Mutations in a minibinder modelled against an archaeal riboflavin kinase

A glutamate set in a strand, among largely hydrophobic neighbours, distinguishes the site examined here on riboflavin kinase from Euryarchaeota. The binder was a helical protein of 71 residues. All structures and binding effects described below were inferred by computation, and none was observed experimentally.

Target sequence: MRSIMEVETLKRLALMGANKEQVSLSSSIFATSLGMSPQTAARRLSALEEDGYITRVVTPEGQKVRITEKGITCLKSEYRDYCSIFEDGGAPVMRGKVVTGLGEGQYYISLDGYRNQFNDKLGFDPYPGTLNVRLTEPFIPAEHEAVVIAGFKGENRTFGGCKCYPVRIKGVRAAIIRPDRTSYPPNLIEIIAPIKLRESLGLRDGDEVEVTLE

Starting binder sequence: MKEKSLEEIKKELKENLEYIKKNGLVLSGFTQMFYLSKLFGSDYDDLDEEKKKAYEEYEKIVKEYVEKLFK

Modelled complex:
Amino acid sequence: MRSIMEVETLKRLALMGANKEQVSLSSSIFATSLGMSPQTAARRLSALEEDGYITRVVTPEGQKVRITEKGITCLKSEYRDYCSIFEDGGAPVMRGKVVTGLGEGQYYISLDGYRNQFNDKLGFDPYPGTLNVRLTEPFIPAEHEAVVIAGFKGENRTFGGCKCYPVRIKGVRAAIIRPDRTSYPPNLIEIIAPIKLRESLGLRDGDEVEVTLE
Amino acid sequence: MKEKSLEEIKKELKENLEYIKKNGLVLSGFTQMFYLSKLFGSDYDDLDEEKKKAYEEYEKIVKEYVEKLFK
Repeated sequence: MRSIMEVETLKRLALMGANKEQVSLSSSIFATSLGMSPQTAARRLSALEEDGYITRVVTPEGQKVRITEKGITCLKSEYRDYCSIFEDGGAPVMRGKVVTGLGEGQYYISLDGYRNQFNDKLGFDPYPGTLNVRLTEPFIPAEHEAVVIAGFKGENRTFGGCKCYPVRIKGVRAAIIRPDRTSYPPNLIEIIAPIKLRESLGLRDGDEVEVTLE
Repeated sequence: MKEKSLEEIKKELKENLEYIKKNGLVLSGFTQMFYLSKLFGSDYDDLDEEKKKAYEEYEKIVKEYVEKLFK
């Protein structure tokens, strides 16, 4: 958990637009917005920079500040907490029905070129199979941070890359897996998990499920 | 050598499409990617132009089929 000071300072910078572009910053004006001395405001900016939440550039007119990806992630975590506090759904929840998929993604998931990357990048060893879900609303990959799984060469063929998006389904850690080339509509997803979801969760075709993006 | 000719690849693609449509199957994107890379012997980016064209034609037909299923 970042300090309360770091989160509040970062939020104020974002309200000035620093999450989207470099923002010119006056220490006195910024300190006023935080209700603190210019000295204290300068110290907090330095701490954010040291911790990797912002970058700064010194110019003849002062400093320009931009929030890093780490900083944006911090703010999104706070946003999700407030959603949990004040709304019924915190993290984005997708609803859909289990459908039959051709082949279920069986042993392809267990190929070392994929499996090693799943373990390293997702933190679990997937059951060799997929759960297919037809969503009521489309999954829009561009709105979410992807875990990239690189393609590789096997003995007699090349295997393509894919992207994974961490999710939870009925409390189970899982991931949406999406090939780099797909011809499918965004309302059809494939899910990998460390367990056989159909058996472990008692799922049948047509059953409704909720999938929560993390 | 076990590499299939373009004619053999096109025939197998046609048979696969007929099977999928006849049975009303939902083809997962990961399974499709694996099927195509196995059939063509390489990932899309490594294919020659004629094979890329056949690959793209298959993708277009599957897209249209799947869109009709979910309308």

Each variant was made from, and compared with, the best design up to that point, termed the reference. Mutations always refer to the binder.

(1) For the K63Y variant, binding was predicted to be much stronger than that of the starting design, which could not be placed on the target with confidence. The new Tyr63, in helix 3, lay against Tyr184 and Pro185 in a target loop. An aromatic ring offers these two cyclic residues a broad, fairly nonpolar surface, and probably anchored the helix better than a flexible, charged lysine. This variant became the reference.

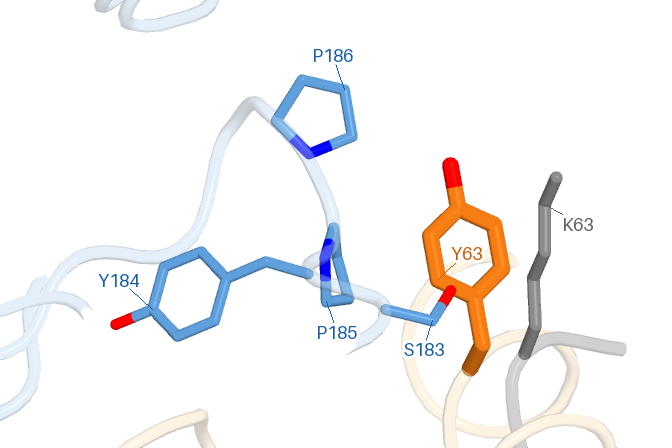
K63Y beside target Ser183, Tyr184, Pro185 and Pro186, with the old side chain in gray, the new one in orange and target residues in blue. Dashes in these pictures mark polar contacts in a single prediction; the text follows the consensus of the predictions, so the two can differ.

(2) With L69I applied, predicted binding was greatly reduced. Leu69, in helix 3, had only grazed target Arg134, yet the variant had no reliable placement on the target. So slight a contact does not explain the loss, although β-branched isoleucine may have suited the helix less well. The mutation was dropped.

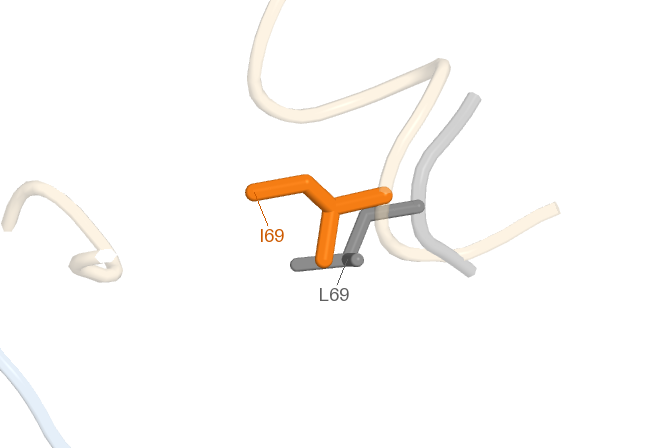
L69I, with no target residue near enough to be drawn.

(3) After L25F, F34Y and K71L, the modelled binder held the target far more loosely than the reference did. Loop residue 25 moved from target Thr100 to Leu102. Residue 34, in helix 2, kept target Tyr108 but exchanged Gln106 and Tyr107 for Glu104, and residue 71 lost a marginal contact with target Arg134. Binder Tyr19 and Val26 also lost contacts, and the backbone of binder Thr31 no longer hydrogen-bonded to target Glu190. The binder appeared to have shifted, but no single mutation could be blamed, and none was kept.

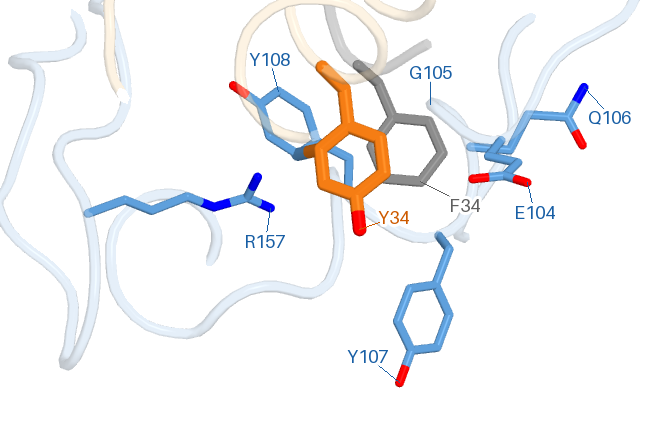
F34Y with target Glu104, Gln106, Tyr107, Tyr108 and Arg157.

(4) For the G29F variant, we expected much weaker binding. Gly29, at the start of helix 2, had sat close to target Pro179, Thr182, Tyr184 and Glu190. Phenylalanine contacted target Arg178, Pro179, Tyr184 and Glu190, its backbone hydrogen-bonded to Glu190, and further contacts formed nearby. However, binder Tyr19 and Ile20 left target Leu102, and binder Leu25 left target Thr100. The ring probably made room for itself by levering the binder off that target loop. Glycine was retained.

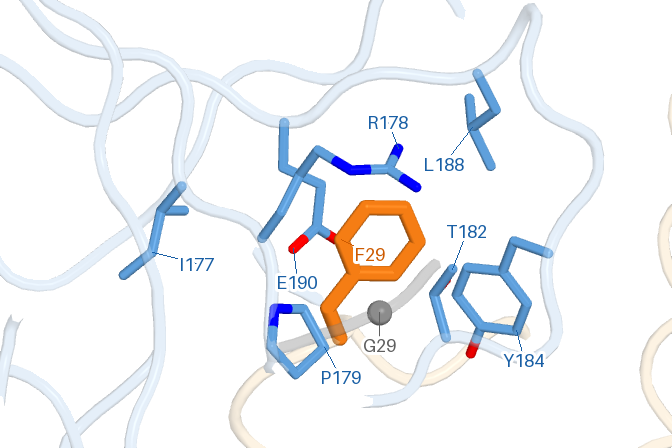
G29F among target Ile177, Arg178, Pro179, Tyr184 and Glu190.

(5) With D46E applied, computed binding fell sharply. Both aspartate and glutamate at this loop position made only glancing contact with target Thr158, so the contacts did not account for the result. The reference was unchanged.

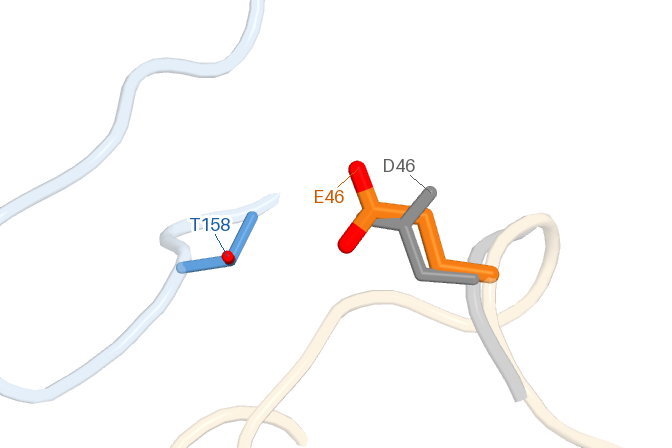
D46E near target Thr158, with the old binder superposed on the new pose.

(6) After Y44R, the binder was predicted to hold the target about as tightly as the reference did. Tyr44, in a loop, had rested against target Arg181. Arginine preserved that contact while bringing two positive charges together, and binder Phe30 gained a contact with target Cys162. Arginine side chains can stack despite their like charge, which may explain the tolerance. The mutation was not adopted.

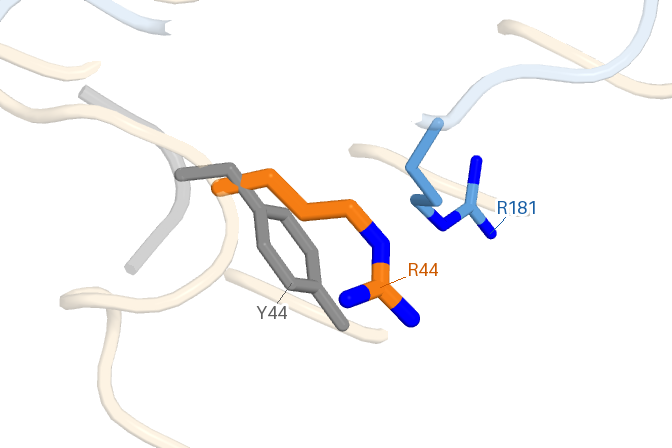
Y44R beside target Arg181.

(7) For the variant combining F30L, T31Q and F70N, binding was expected to be far weaker, and its position on the target was uncertain. In the reference, Phe30 of helix 2 had occupied a hydrophobic patch formed by target Tyr108, Ile109, Tyr114, Ile177 and Pro179. The backbones of binder Phe30 and Thr31, and the Thr31 side chain, had hydrogen-bonded to target Glu190. Phe70, in helix 3, had covered target Arg134, Asn187 and Leu188. Removing two rings and a well-placed hydroxyl plausibly undid the interface, although their separate contributions were not resolved. All three mutations were discarded.

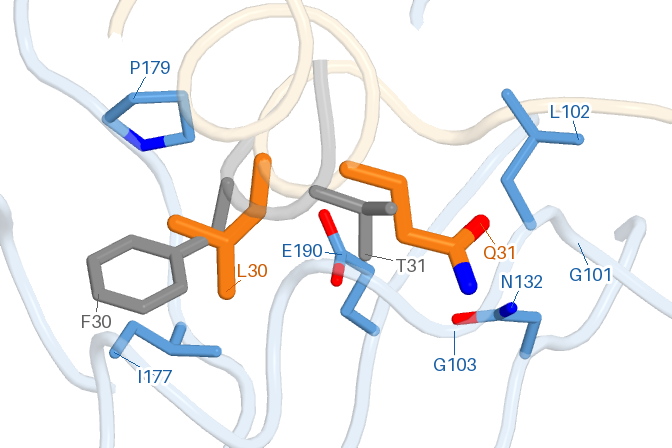
F30L and T31Q with target Leu102, Asn132, Ile177, Pro179 and Glu190.

(8) With E56D, L69Q and F70Y applied, modelled binding was again greatly reduced. In helix 3, residues 56 and 69 lost their faint contacts with target Arg181 and Arg134, respectively. Tyr70 still met Arg134, but lacked the backbone hydrogen bond to it and the contacts with target Asn187 and Leu188 that phenylalanine had made. Binder Thr31 gained contacts with target Leu102, while binder Tyr19, Leu25 and Val26 lost contacts in that region. The added hydroxyl may have fitted poorly beside Leu188, but its effect was not isolated. None of the three was kept.

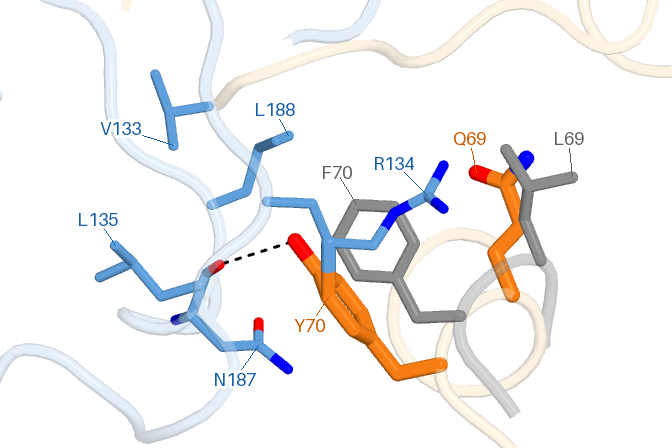
F70Y and L69Q near target Arg134, Asn187 and Leu188.

(9) After L27Q, the binder was predicted to hold the target more loosely. Both residues at this loop position touched target Leu102, but a polar amide is presumably a poorer partner for leucine than another leucine. Elsewhere, binder Phe30 exchanged target Tyr108 for Cys162, and binder Phe70 lost target Asn187. Leu27 was retained.

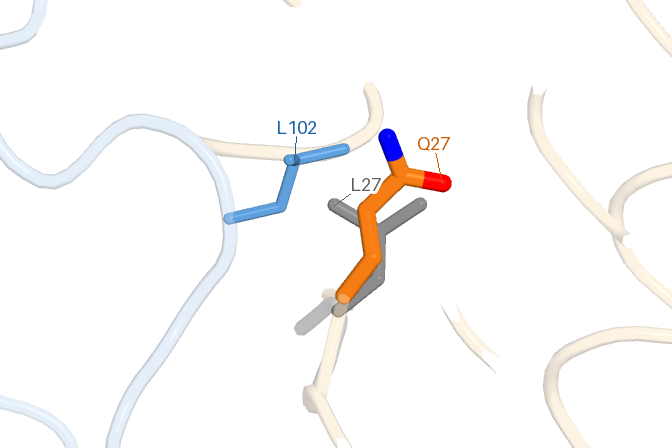
L27Q beside target Leu102.

(10) For the variant carrying L27W, T31N and D43H, we expected weaker binding. Trp27 remained on target Leu102 and added a backbone hydrogen bond to target Tyr184, while His43, in a loop, formed one to target Thr158. Asn31 bonded to the backbone of target Leu102 and lacked both hydrogen bonds that threonine had made to target Glu190. Binder Tyr19, Leu25 and Val26 also lost contacts. The new polar interactions apparently did not make up for these losses, though the cause could not be assigned to one mutation. The reference stood.

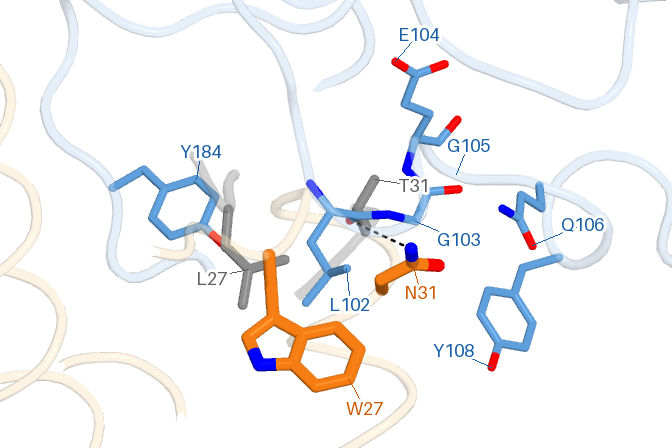
T31N and L27W with target Leu102, Gly103, Gln106, Tyr108 and Tyr184.

(11) With S37E applied, predicted binding dropped steeply. Ser37, in helix 2, had scarcely reached target Tyr108 and Arg157. Glutamate formed a salt bridge with Arg157, lay against target Phe159 and hydrogen-bonded to the backbone of target Gly160. Meanwhile, binder Leu25 and Val26 lost target Thr100 and Val99, respectively. Those losses, or the cost of partly burying a charge, may have outweighed the salt bridge. The mutation was not carried forward.

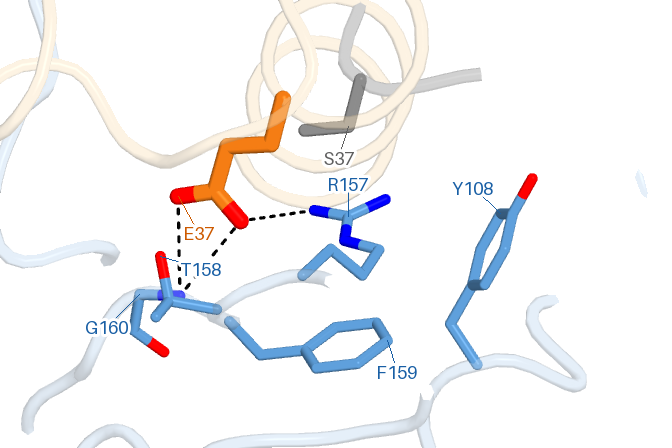
S37E with target Tyr108, Arg157, Thr158, Phe159 and Gly160.

(12) After L6I, F34L and S37Q, the modelled binder held the target more tightly than the reference did. Residue 6, in helix 1, had no persistent target contact before or after. Leu34 kept target Tyr108 and gained Tyr114 in place of Gln106 and Tyr107. Gln37 reached target Phe159 and the Gly160 backbone, as glutamate had, but without a charge. Binder Phe30 traded target Tyr108 for Cys162, while binder Met33 and Lys38 gained target Gly160 and Tyr108, respectively. Helix 2 may thus have seated better, although no mutation could be credited alone. All three entered the new reference.

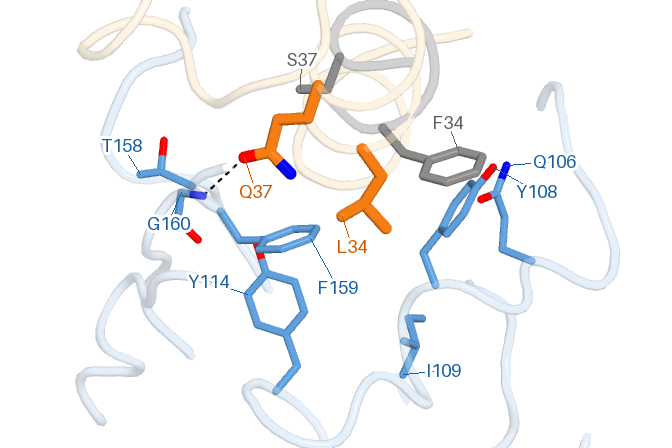
F34L and S37Q with target Gln106, Tyr108, Tyr114, Phe159 and Gly160.

(13) For the S42D variant, binding was expected to be weaker. Ser42, in a loop, had touched target Arg157 and hydrogen-bonded to both the backbone and the side chain of target Thr158. Aspartate kept only the bond to the backbone, and neighbouring binder Asp43 lost target Phe159 and Gly160. A small hydroxyl, which can both donate and accept hydrogen bonds, probably fitted here better than a second consecutive carboxylate. Serine was retained.

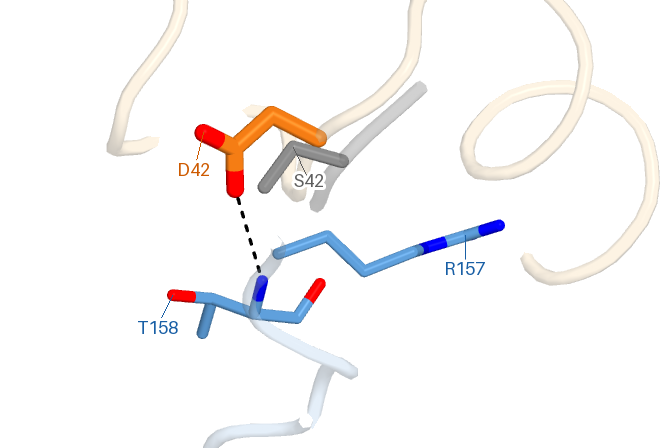
S42D beside target Arg157 and Thr158.

(14) With S28G applied, computed binding was greatly enhanced. Ser28, in the loop just before helix 2, had pressed against target Leu188, whereas glycine made only light contact with target Asn132, Leu188 and Glu190. Binder Thr31 gained a hydrogen bond to target Gln106, and binder Phe30 lost target Tyr114. Removing the side chain may have relieved crowding or allowed a backbone turn that positioned the helix better. This variant became the reference.

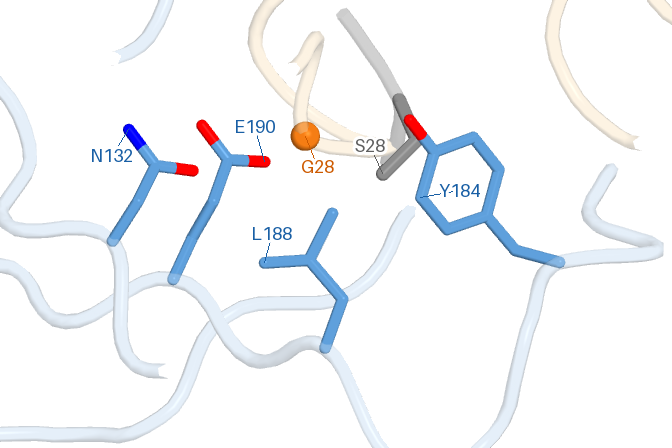
S28G with target Asn132, Tyr184, Leu188 and Glu190.

(15) After L25A, Y44L and Y63W, the binder was predicted to hold the target far more loosely. Each position lost contact: Ala25 kept target Thr100 but not Leu102, Leu44 only skimmed target Arg181, and Trp63 kept target Tyr184 but not Ser183 or Pro185. Binder Thr31 lost target Gln106, although binder Phe30 regained target Tyr108 and Tyr114. The larger ring at position 63 thus touched less of the target loop, but its share of the effect was unknown. None of the mutations was kept.

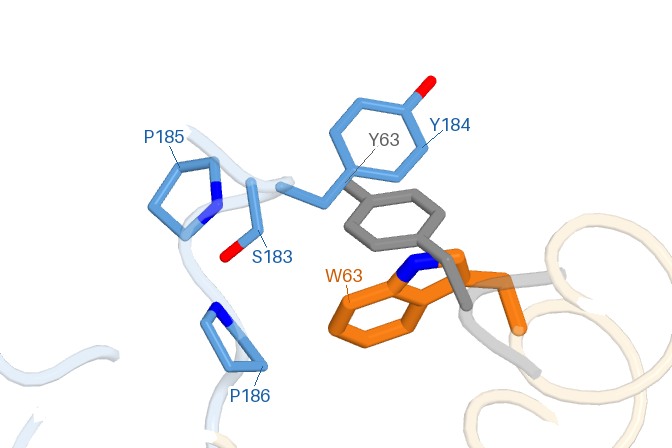
Y63W beside target Ser183, Tyr184, Pro185 and Pro186.

(16) For the L25V variant, we expected weaker binding. Leucine had spanned target Thr100 and Leu102, whereas the shorter valine, like alanine, reached only Thr100. The hydrogen bond from binder Thr31 to target Gln106 and a salt bridge from binder Lys38 to target Glu104 were also lost. Leucine probably had the reach needed to cover both residues, and it was retained.

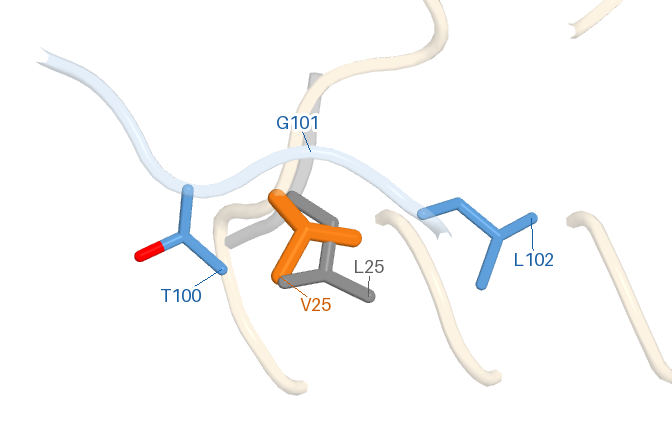
L25V with target Thr100, Gly101 and Leu102.

The best design overall was variant 14, which carried L6I, S28G, F34L, S37Q and K63Y. It had a confidently modelled interface and was predicted to bind far more strongly than the starting design.

Final binder sequence: MKEKSIEEIKKELKENLEYIKKNGLVLGGFTQMLYLQKLFGSDYDDLDEEKKKAYEEYEKIVYEYVEKLFK

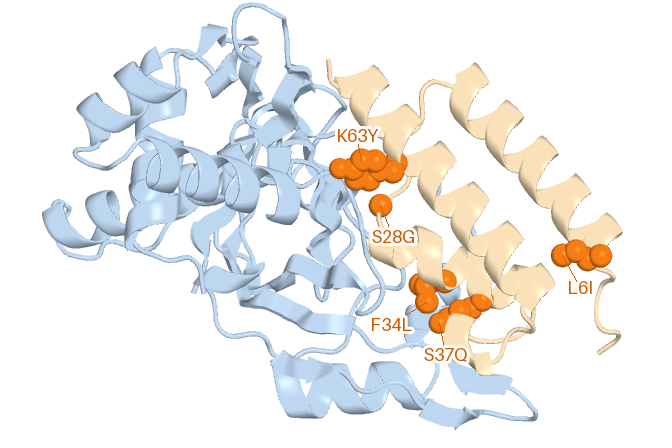
The final complex, with the target in pale blue, the binder in pale orange and side chains that differ from the start as orange spheres.

At the centre of the site, the predictions favored a compact entry into helix 2. Binder Gly28 and Gly29 left room near target Glu190, which hydrogen-bonded to the backbone of binder residues 29 to 31 and to the Thr31 hydroxyl. Binder Phe30 supplied a ring for target Ile109, Cys162 and Ile177. The target loop around Thr100 and Leu102 was best served by hydrophobic binder residues, notably Leu25 and Leu27, supported by Tyr19 and Ile20, and by backbone hydrogen bonds with Val26.

Toward the edges, the predictions favored binder Tyr63 against target Tyr184 and Pro185, and a small hydroxyl at binder position 42 for target Thr158. The final model also placed binder Phe70 over target Arg134 and Leu188, and paired binder Lys38 with target Glu104 and binder Glu56 and Glu59 with target Arg181. Binder Leu34 and neutral Gln37 were favored only as part of a combined change.

The predictions disfavored bulk at binder position 29, carboxylates at 37 and 42, a shorter side chain at 25 and a polar one at 27. Even conservative changes at 46 and 69 were costly in the models, for reasons the contacts did not reveal. Variants that gained local contacts while losing others along target residues 99 to 102 were repeatedly predicted to bind less well.